The target is the acetolactate synthase small subunit from an unclassified Armatimonadota bacterium, possibly just one domain of it.

Target sequence: MSTRLHTITALVHNESGTLNRLSSLFRRRMFSLASMNAGDCEQDGLSRVTMVVQGDDHDLRQCVRQLDKCIDVIEVQDLNSNQSVQRELAFIQVQADVESRRAILDIAQVMHCEVVHLEPNSITLQVTAEPSRIDQVVALLNPIGITQIVRSGLVAIRVSN

Starting nanobody, numbered sequentially along the chain: QVQLQESGGGLVQPGGSLRLSCAASGDLFSLIIMGWYRQAPGHQRELVAVKLDDDFDFYTESVKGRFTISRDNARKMVYLQMNSLKPEDTAVYYCNANLVRRDFGGRKYDNYWGQGTQVTVSS

Predicted complex (target, then binder):
């Protein structure tokens, strides 16, 4: 059985407990949720949620159907990478000393990472990119000494009709 | 488990050339990023070059224009062509592989090293 990552967005009521009810749905239905990202949107009282679900096409269809039945959910969209823009933000904290600092800054420049915090023994980078690009940055920094990675999870928006 | 085997080191005069090879074997999965590091006596291991994808390579500044990294995906080999060698290039050169695995539990990053091959540049 082949599984893939599927990106779904939903427009939901921004009420107390809405996110908890969505998380409970995934738990009860045994959907494999890889990430969930929620935030304010253009409409008062509503939020947009980006979810990444691991499964086959049947699992995806079941997930969409169950979300459509949820009273808190107004709209569900199954996104395709050909029809959307998808980005993730990551902070990567790297151990730094006199010898390694230059290498970290060179990597940041080439990979278009922003230095967002600088200490004598640590550098914190920000990268906003597709998930695979973030993985490349991690691979370059890993041998130097990553102390922490914080990834937002995917945010996605449909761009063509 | 992933094993890395380096070859091609040796003694060369300044201005000379060497070609390092690294073979990867074992449990190779979805994404592997390979590169070369070096360590001179009394110094920390430093990045030399990394093959990120077909169209993008990273080089540390001191080797740009002199070293070229390349990869044979079918054989799981990475190469470092070193031209215009200088005494300051003298070091043990290590092959490195970073594997990014994406599964149910999220992303896993594995990091593997070879045993190293000595490159000596002296007159």
């Amino acid at each position: 059985m082949s599984t893939r990552l599927h990106t779904i967005t939903a427009l939901v009521h921004n009420e107390s407990g809405t996110l908890n009810r969505l998380s409970s749905l995934f738990r009860r239905r045994m959907f494999s949720l890889a990430s969930m990202n929620a935030g304010d949107c253009e409409q008062d009282g509503l939020s947009r949620v980006t979810m990444v679900v691991q499964g086959d096409d049947h699992d995806l269809r079941q997930c969409v159907r169950q979300l459509d039945k949820c009273i808190d959910v107004i709209e569900v969209q199954d996104l395709n990478s050909n029809q959307s823009v998808q980005r993730e933000l990551a902070f990567i904290q790297v151990q730094a000393d006199v010898e390694s600092r230059r290498a970290i800054l060179d990597i940041a420049q080439v990979m278009h990472c922003e230095v967002v915090h600088l200490e004598p023994n640590s550098i914190t980078l920000q990268v906003t990119a597709e998930p695979s690009r973030i993985d490349q940055v991690v691979a370059l920094l890993n041998p130097i000494g990553i102390t922490q990675i914080v990834r937002s999870g995917l945010v996605a928006i449909r761009v063509s009709n | 488990q992933v094993q890395l085997q380096e070859s091609g080191g040796g003694l060369v005069q300044p201005g000379g050339s060497l070609r390092l090879s690294c073979a990867a074997s074992g449990d190779l999965f979805s994404l592997i990023i390979m590169g070369w590091y070096r360590q001179a006596p009394g110094h920390q291991r430093e990045l030399v070059a990394v093959k990120l994808d077909d169209d993008f390579d990273f080089y540390t500044e001191s080797v740009k224009g002199r070293f070229t990294i390349s990869r044979d995906n079918a054989r799981k080999m990475v190469y470092l062509q070193m031209n215009s060698l200088k005494p300051e290039d003298t070091a043990v050169y290590y092959c490195n592989a970073n594997l990014v695995r994406r599964d149910f539990g999220g992303r896993k990053y594995d990091n593997y090293w070879g045993q190293g091959t000595q490159v000596t540049v002296s007159s």

All structures and binding effects here are computed predictions that only experiments could confirm.

## Round 1: Positions 104 and 109

Mutating the nanobody's phenylalanine 104 to leucine and tyrosine 109 to histidine, both in the CDR3 loop, left computed binding about the same. Leu104 inherited the contact with the target's Ser32. His109 rested against the target's Asp135 and Val138, but lacked the tyrosine's hydrogen bonds to Asp135 and Arg151. New packing by binder Ile32 and Ile33 may have compensated. The starting design remained the parent, the best design so far and the basis for the next round.

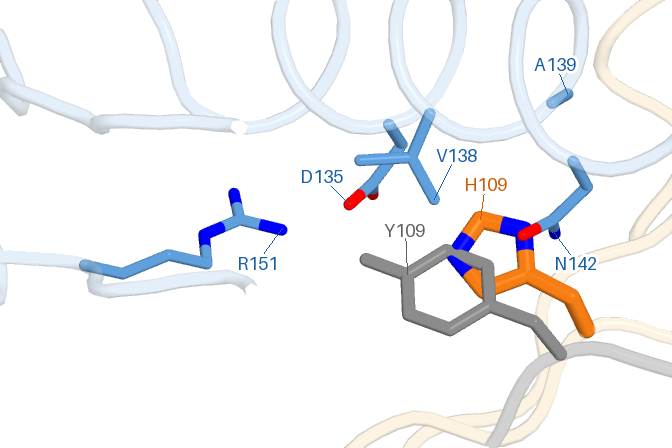
Tyrosine 109 to histidine near Asp135, Val138 and Arg151, with the old side chain gray, the new one orange and target residues blue. Each close-up shows one of several predicted models, with close polar atoms joined by dashes; a bond that most other predictions lack is treated as absent in the text.

## Round 2: Positions 50 and 53

The modelled interaction got weaker with valine 50 to glutamine and aspartate 53 to proline in CDR2. Gln50 still met the target's Leu140, but a polar amide is probably a poorer partner for leucine. Pro53 gave up a hydrogen bond to the target's Gln136 and leaned on Met111, which binder Leu52 no longer reached. Neither mutation was kept.

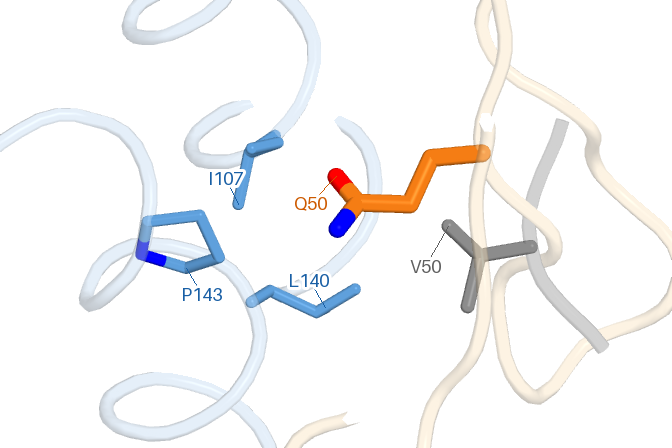
Valine 50 to glutamine beside the target's Ile107, Leu140 and Pro143.

## Round 3: Positions 52, 53 and 100

Leucine 52 to glutamate, aspartate 53 to glycine and valine 100 to alanine sent computed binding sharply down, and the parent stayed. The complex could not be modelled reliably, so only the old contacts offered clues. Leu52 had nestled among the target's Met111, Gln136 and Leu140, a largely oily spot where a charge would probably be costly. The other mutations removed side chains that had met the target's Gln136 and Asp135.

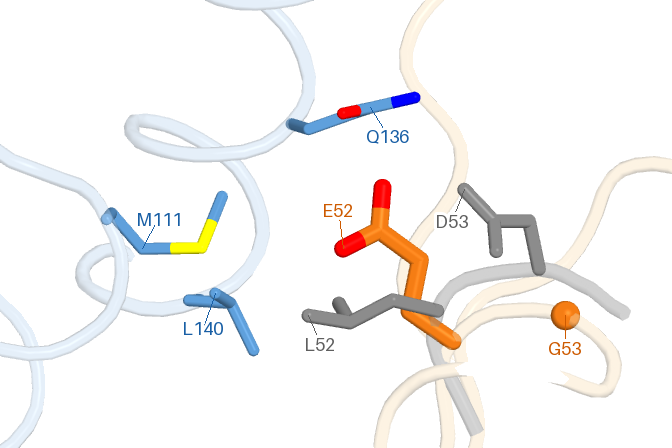
Leucine 52 to glutamate and aspartate 53 to glycine, with the target's Met111, Gln136 and Leu140.

## Round 4: Positions 103 and 107

Computed binding held roughly level after aspartate 103 to tryptophan and arginine 107 to threonine in CDR3. Neither residue at 103 settled against the target. Arg107 had formed a salt bridge with the target's Asp135 while lying close to the positively charged Arg151, and threonine met neither. Attraction and repulsion may have nearly cancelled, making the arginine dispensable. The parent was unchanged.

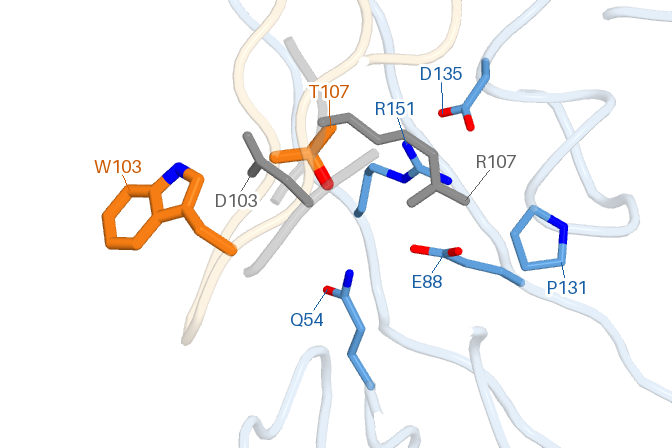
Arginine 107 to threonine and aspartate 103 to tryptophan, with target residues including Asp135 and Arg151.

## Round 5: Positions 105 and 107

With glycine 105 to leucine and arginine 107 to tyrosine, computed binding went up. Gly105 had made no lasting contact, whereas Leu105 packed against the target's Leu33 and Ser35, and its backbone hydrogen-bonded to those of Leu33 and Ala34. Tyr107 gave up the salt bridge, but lay against the target's Arg151 without charge repulsion and hydrogen-bonded to Glu88. Either mutation could have driven the gain, and both entered the new parent.

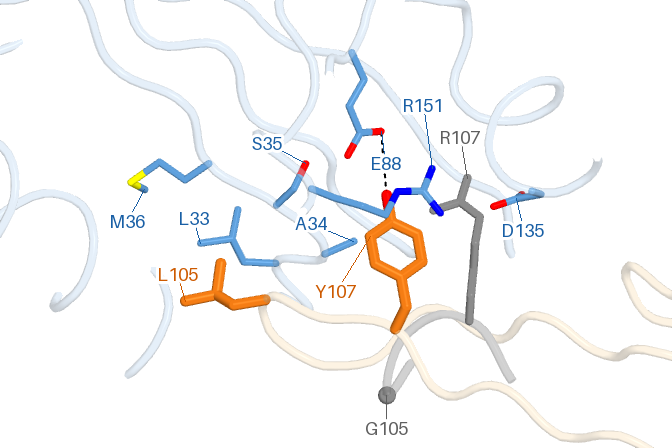
Arginine 107 to tyrosine and glycine 105 to leucine, with the target's Leu33, Ala34, Ser35, Glu88 and Arg151.

## Round 6: Positions 31, 52 and 109

Leucine 31 to glutamine, leucine 52 to isoleucine and tyrosine 109 to methionine weakened the modelled interaction and were dropped. Leu31, in CDR1, had only grazed the target. Ile52 kept the target's Met111 and Leu140 but lost the packing and backbone hydrogen bond with Gln136, perhaps because isoleucine branches closer to the main chain. Met109 moved to the target's Asn142, abandoning the tyrosine's packing against Val138 and Ile149 and its hydrogen bond to Arg151.

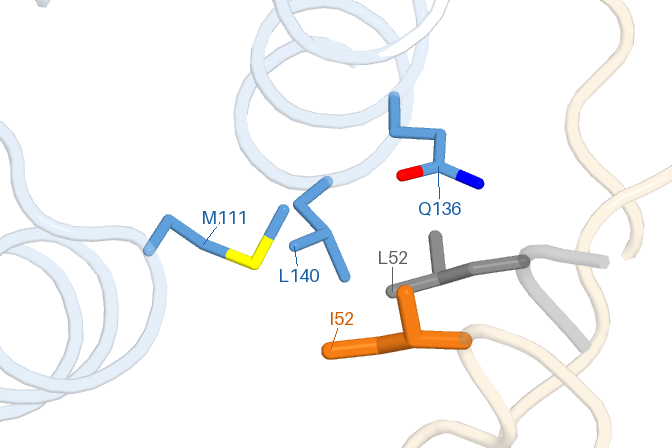
Leucine 52 to isoleucine among the target's Met111, Gln136 and Leu140.

## Round 7: Positions 98, 105 and 111

Computed binding went down steeply with asparagine 98 to histidine, leucine 105 to phenylalanine and asparagine 111 to serine, so the parent stood. His98 kept a hydrogen bond to the backbone of the target's Ala139 but lost the one to Asn142. Phe105 merely brushed the target's Leu33, without the leucine's backbone pairing, suggesting that the ring fitted poorly. Position 111 made little contact before or after.

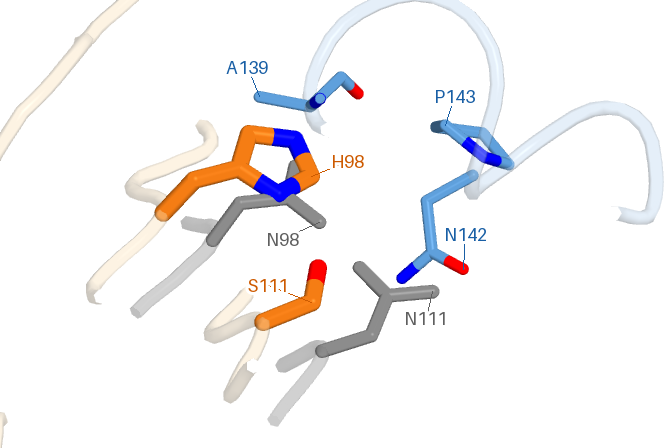
Asparagine 98 to histidine and asparagine 111 to serine near the target's Ala139, Asn142 and Pro143.

## Round 8: Positions 53 and 100

Aspartate 53 to serine and valine 100 to isoleucine made the modelled interaction stronger, and both were carried forward. The contacts did not show why. Ser53 skimmed the target's Gln136, as the aspartate had in the parent, and Ile100 sat against the target's Asp135, as valine had. Isoleucine's extra carbon may have filled the space better.

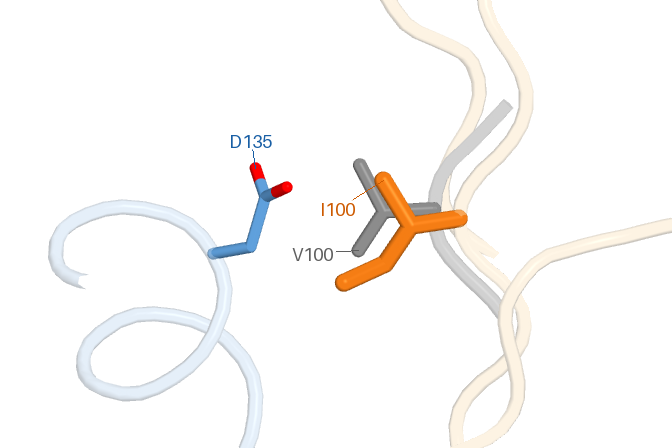
Valine 100 to isoleucine against the target's Asp135.

## Round 9: Positions 106 and 109

After glycine 106 to tyrosine and tyrosine 109 to valine, computed binding went down. Tyr106 lost the glycine's backbone hydrogen bond to the target's Ala34, and neighboring binder Leu105 let go of the target's Leu33, suggesting a shifted loop. Val109 still touched the target's Val138, but no longer reached Ile149 and had no hydroxyl to offer Arg151. The parent was retained.

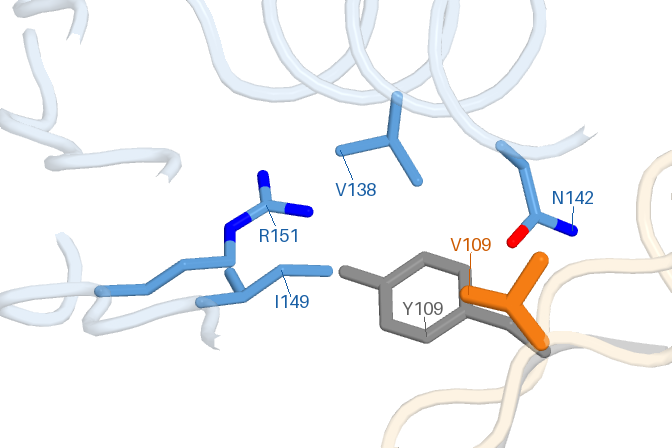
Tyrosine 109 to valine, with the target's Val138, Asn142, Ile149 and Arg151.

## Round 10: Positions 50, 102 and 103

Combining valine 50 to leucine, arginine 102 to phenylalanine and aspartate 103 to tryptophan made the modelled interaction much weaker, and none was kept. Val50 had rested on the target's Leu140 and Arg102 on Leu5, but no trustworthy arrangement emerged for the mutant. Tryptophan at 103 had been tolerated in round 4, so crowding at 50 or adjacent bulky rings in CDR3 were possible, untested explanations.

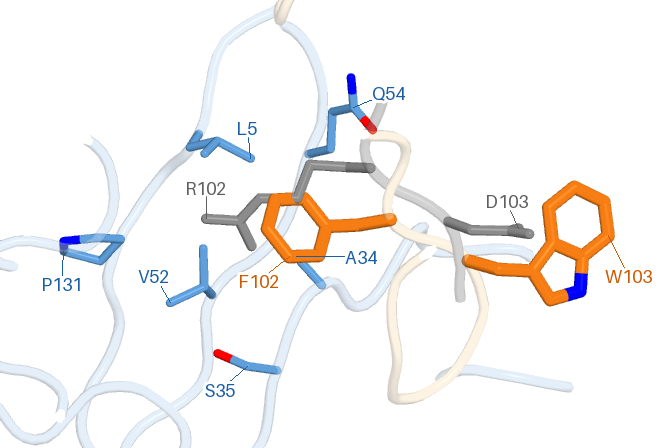
Arginine 102 to phenylalanine and aspartate 103 to tryptophan near the target's Leu5, Ala34, Ser35 and Gln54.

## Round 11: Positions 102 and 106

Arginine 102 to tyrosine and glycine 106 to asparagine made little difference to computed binding. Tyr102 kept the contact with the target's Leu5, added packing against Ala34 and hydrogen-bonded to Asp135, so an aromatic ring could fit here. Asn106 lost the backbone hydrogen bond to the target's Ala34. Gain and loss may have balanced, and the parent stayed.

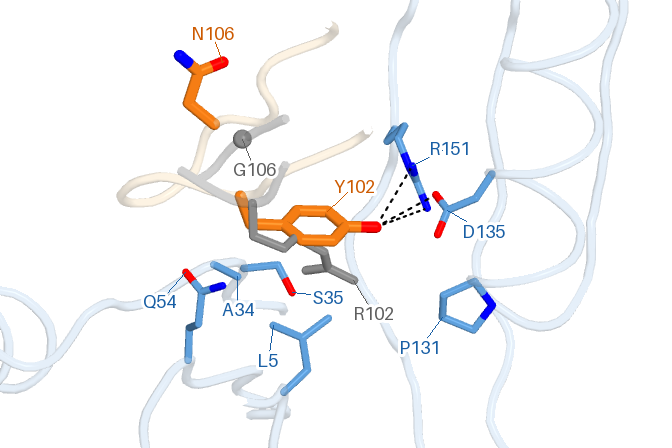
Arginine 102 to tyrosine and glycine 106 to asparagine, with the target's Leu5, Ala34 and Asp135.

## Round 12: Positions 98 and 104

The modelled interaction weakened with asparagine 98 to isoleucine and phenylalanine 104 to valine. Ile98 stayed against the target's Ala139 and Asn142, but its hydrocarbon side chain could not reproduce the amide's hydrogen bonds. The smaller Val104 scarcely reached the target's Leu33, and binder Leu105 lost its backbone bond to that residue. Both mutations were discarded.

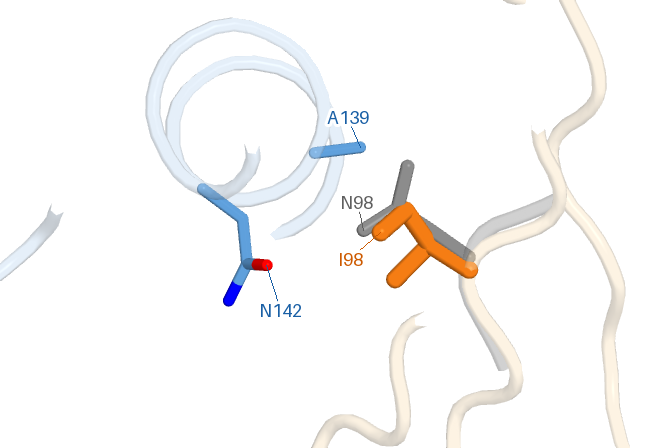
Asparagine 98 to isoleucine beside the target's Ala139 and Asn142.

## Round 13: Positions 100 and 103

Isoleucine 100 to proline and aspartate 103 to tyrosine brought computed binding down and were not kept. Pro100 still met the target's Asp135, and position 103 remained peripheral. However, binder Asn98 lost its hydrogen bonds to the target's Ala139 and Asn142. Proline restricts the backbone, and may have pulled this nearby residue out of line.

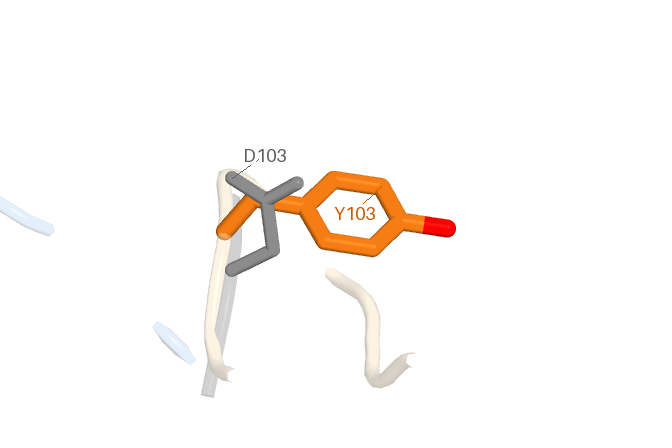
Aspartate 103 to tyrosine, with no target residue near enough to be drawn.

## Round 14: Positions 102, 103 and 111

Computed binding went up with arginine 102 to proline, aspartate 103 to arginine and asparagine 111 to methionine. Pro102 kept the target's Leu5, added Gln54 and may have steadied the loop. The longer, nonpolar Met111 of the binder packed against the target's Asn142 and Pro143, which asparagine had only brushed. Arg103 remained at the margin. Their separate contributions were unresolved, and all three joined the parent.

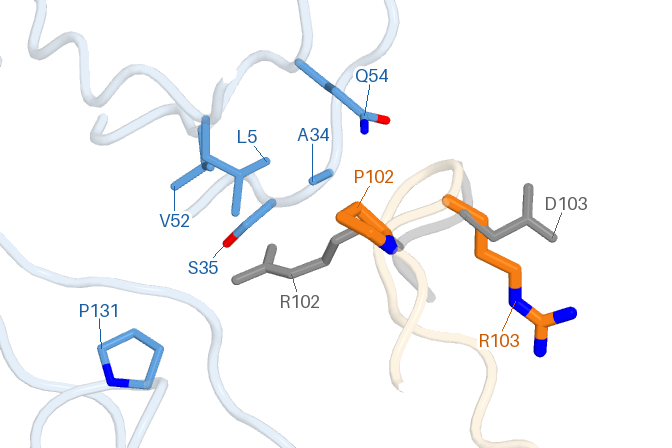
Arginine 102 to proline and aspartate 103 to arginine, with the target's Leu5, Ala34 and Gln54.

## Round 15: Positions 102 and 105

Proline 102 to isoleucine and leucine 105 to proline gave a weaker modelled interaction, leaving the parent in place. Ile102 held the target's Leu5 and traded Gln54 for Ala34. The likelier problem was Pro105, which has no backbone amide hydrogen to donate. It lost the hydrogen bond to the target's Leu33 and most of the leucine's packing.

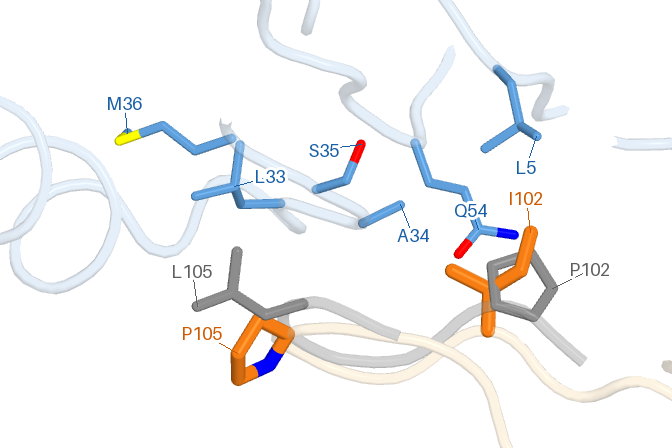
Proline 102 to isoleucine and leucine 105 to proline near the target's Leu5, Leu33, Ser35 and Gln54.

## Round 16: Positions 56 and 96

With phenylalanine 56 to lysine in CDR2 and asparagine 96 to tyrosine in CDR3, the modelled interaction was about as strong as before. Lys56 lost the ring's contact with the target's Met111. Tyr96 packed against the target's Pro143 and hydrogen-bonded to the backbone of Ala139, while binder Asn98 lost its bond to the target's Asn142. These shifts may have offset each other, and the parent stayed.

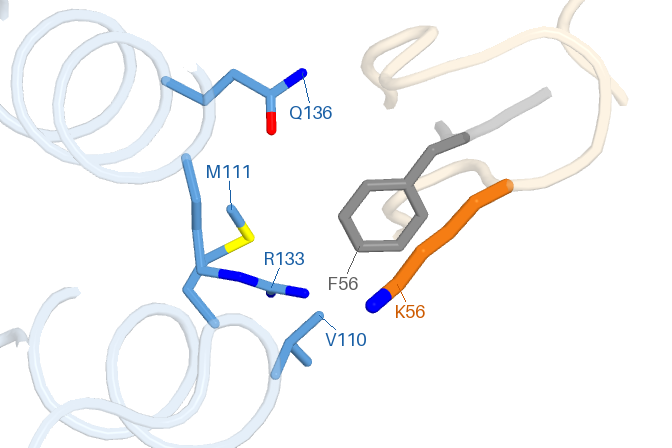
Phenylalanine 56 to lysine near the target's Val110 and Met111.

## Round 17: Positions 33 and 100

Computed binding went down after isoleucine 33 to methionine in CDR1 and isoleucine 100 to leucine in CDR3. Met33 kept the target's Gln136 and Ala139 and extended to Leu140, but binder Leu52 and Phe58 lost their hold on that leucine. The longer side chain may have displaced useful packing. Leu100 met the target's Asp135 as before. Neither mutation was kept.

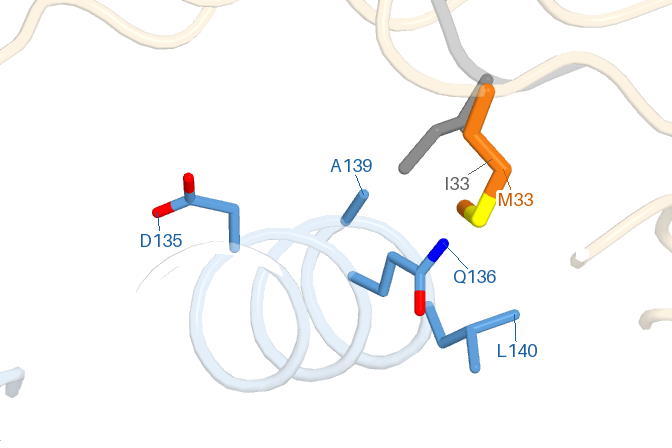
Isoleucine 33 to methionine, with the target's Gln136, Ala139 and Leu140.

## Round 18: Positions 53 and 106

Serine 53 to aspartate and glycine 106 to arginine made the modelled interaction weaker and were dropped. The contacts offered no explanation: Asp53 still grazed the target's Gln136, and Arg106 kept the backbone hydrogen bond to the target's Ala34. The result was consistent with a preference for serine at 53, glycine at 106, or both.

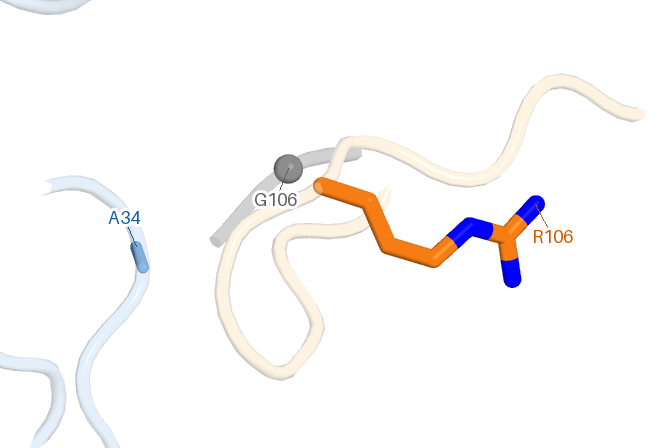
Glycine 106 to arginine beside the target's Ala34.

## What this target wants

The best design came from round 14, with a confidently modelled interface and computed binding far above that of the start. It carried Ser53, Ile100, Pro102, Arg103, Leu105, Tyr107 and Met111.

Final sequence: QVQLQESGGGLVQPGGSLRLSCAASGDLFSLIIMGWYRQAPGHQRELVAVKLSDDFDFYTESVKGRFTISRDNARKMVYLQMNSLKPEDTAVYYCNANLIRPRFLGYKYDMYWGQGTQVTVSS

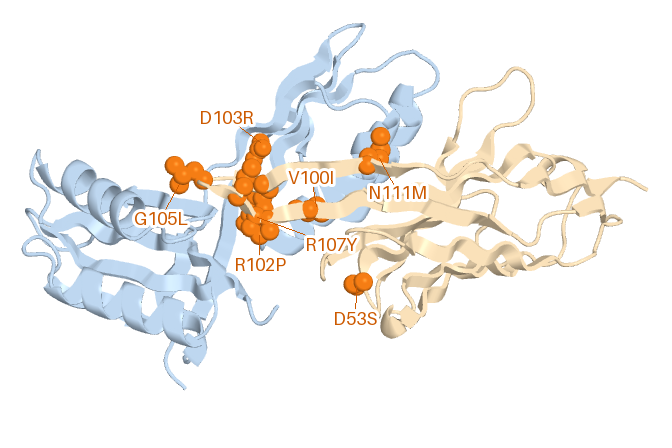
The final complex, with the target pale blue, the binder pale orange and side chains that differ from the start as orange spheres.

The predictions favor a hydrophobic core against the target's helices. Binder Ile33, Val50, Leu52, Phe56 and Phe58 covered the patch around the target's Ile107, Met111, Ala139 and Leu140, while binder Tyr37, Met111 and Trp113 gathered around its Pro143. Shape seemed to matter, since designs with even conservative changes at 33, 50 or 52 fared worse.

In CDR3, they favor a hydrogen-bonding amide at 98 for the target's Asn142, isoleucine at 100 against Asp135, and tyrosines at 107 and 109 beside Arg151. At the tip, the preferred combination was proline at 102 against the target's Leu5, with leucine at 105 and glycine at 106 pairing their backbones with the target's Leu33 and Ala34.

Because mutations always came in groups, the warnings are inferences. The predictions argue against polar or charged side chains at 50 and 52, proline at 100 or 105, bulky residues at 105 or 106, and nonpolar replacements at 98 or 109 that give up hydrogen bonds.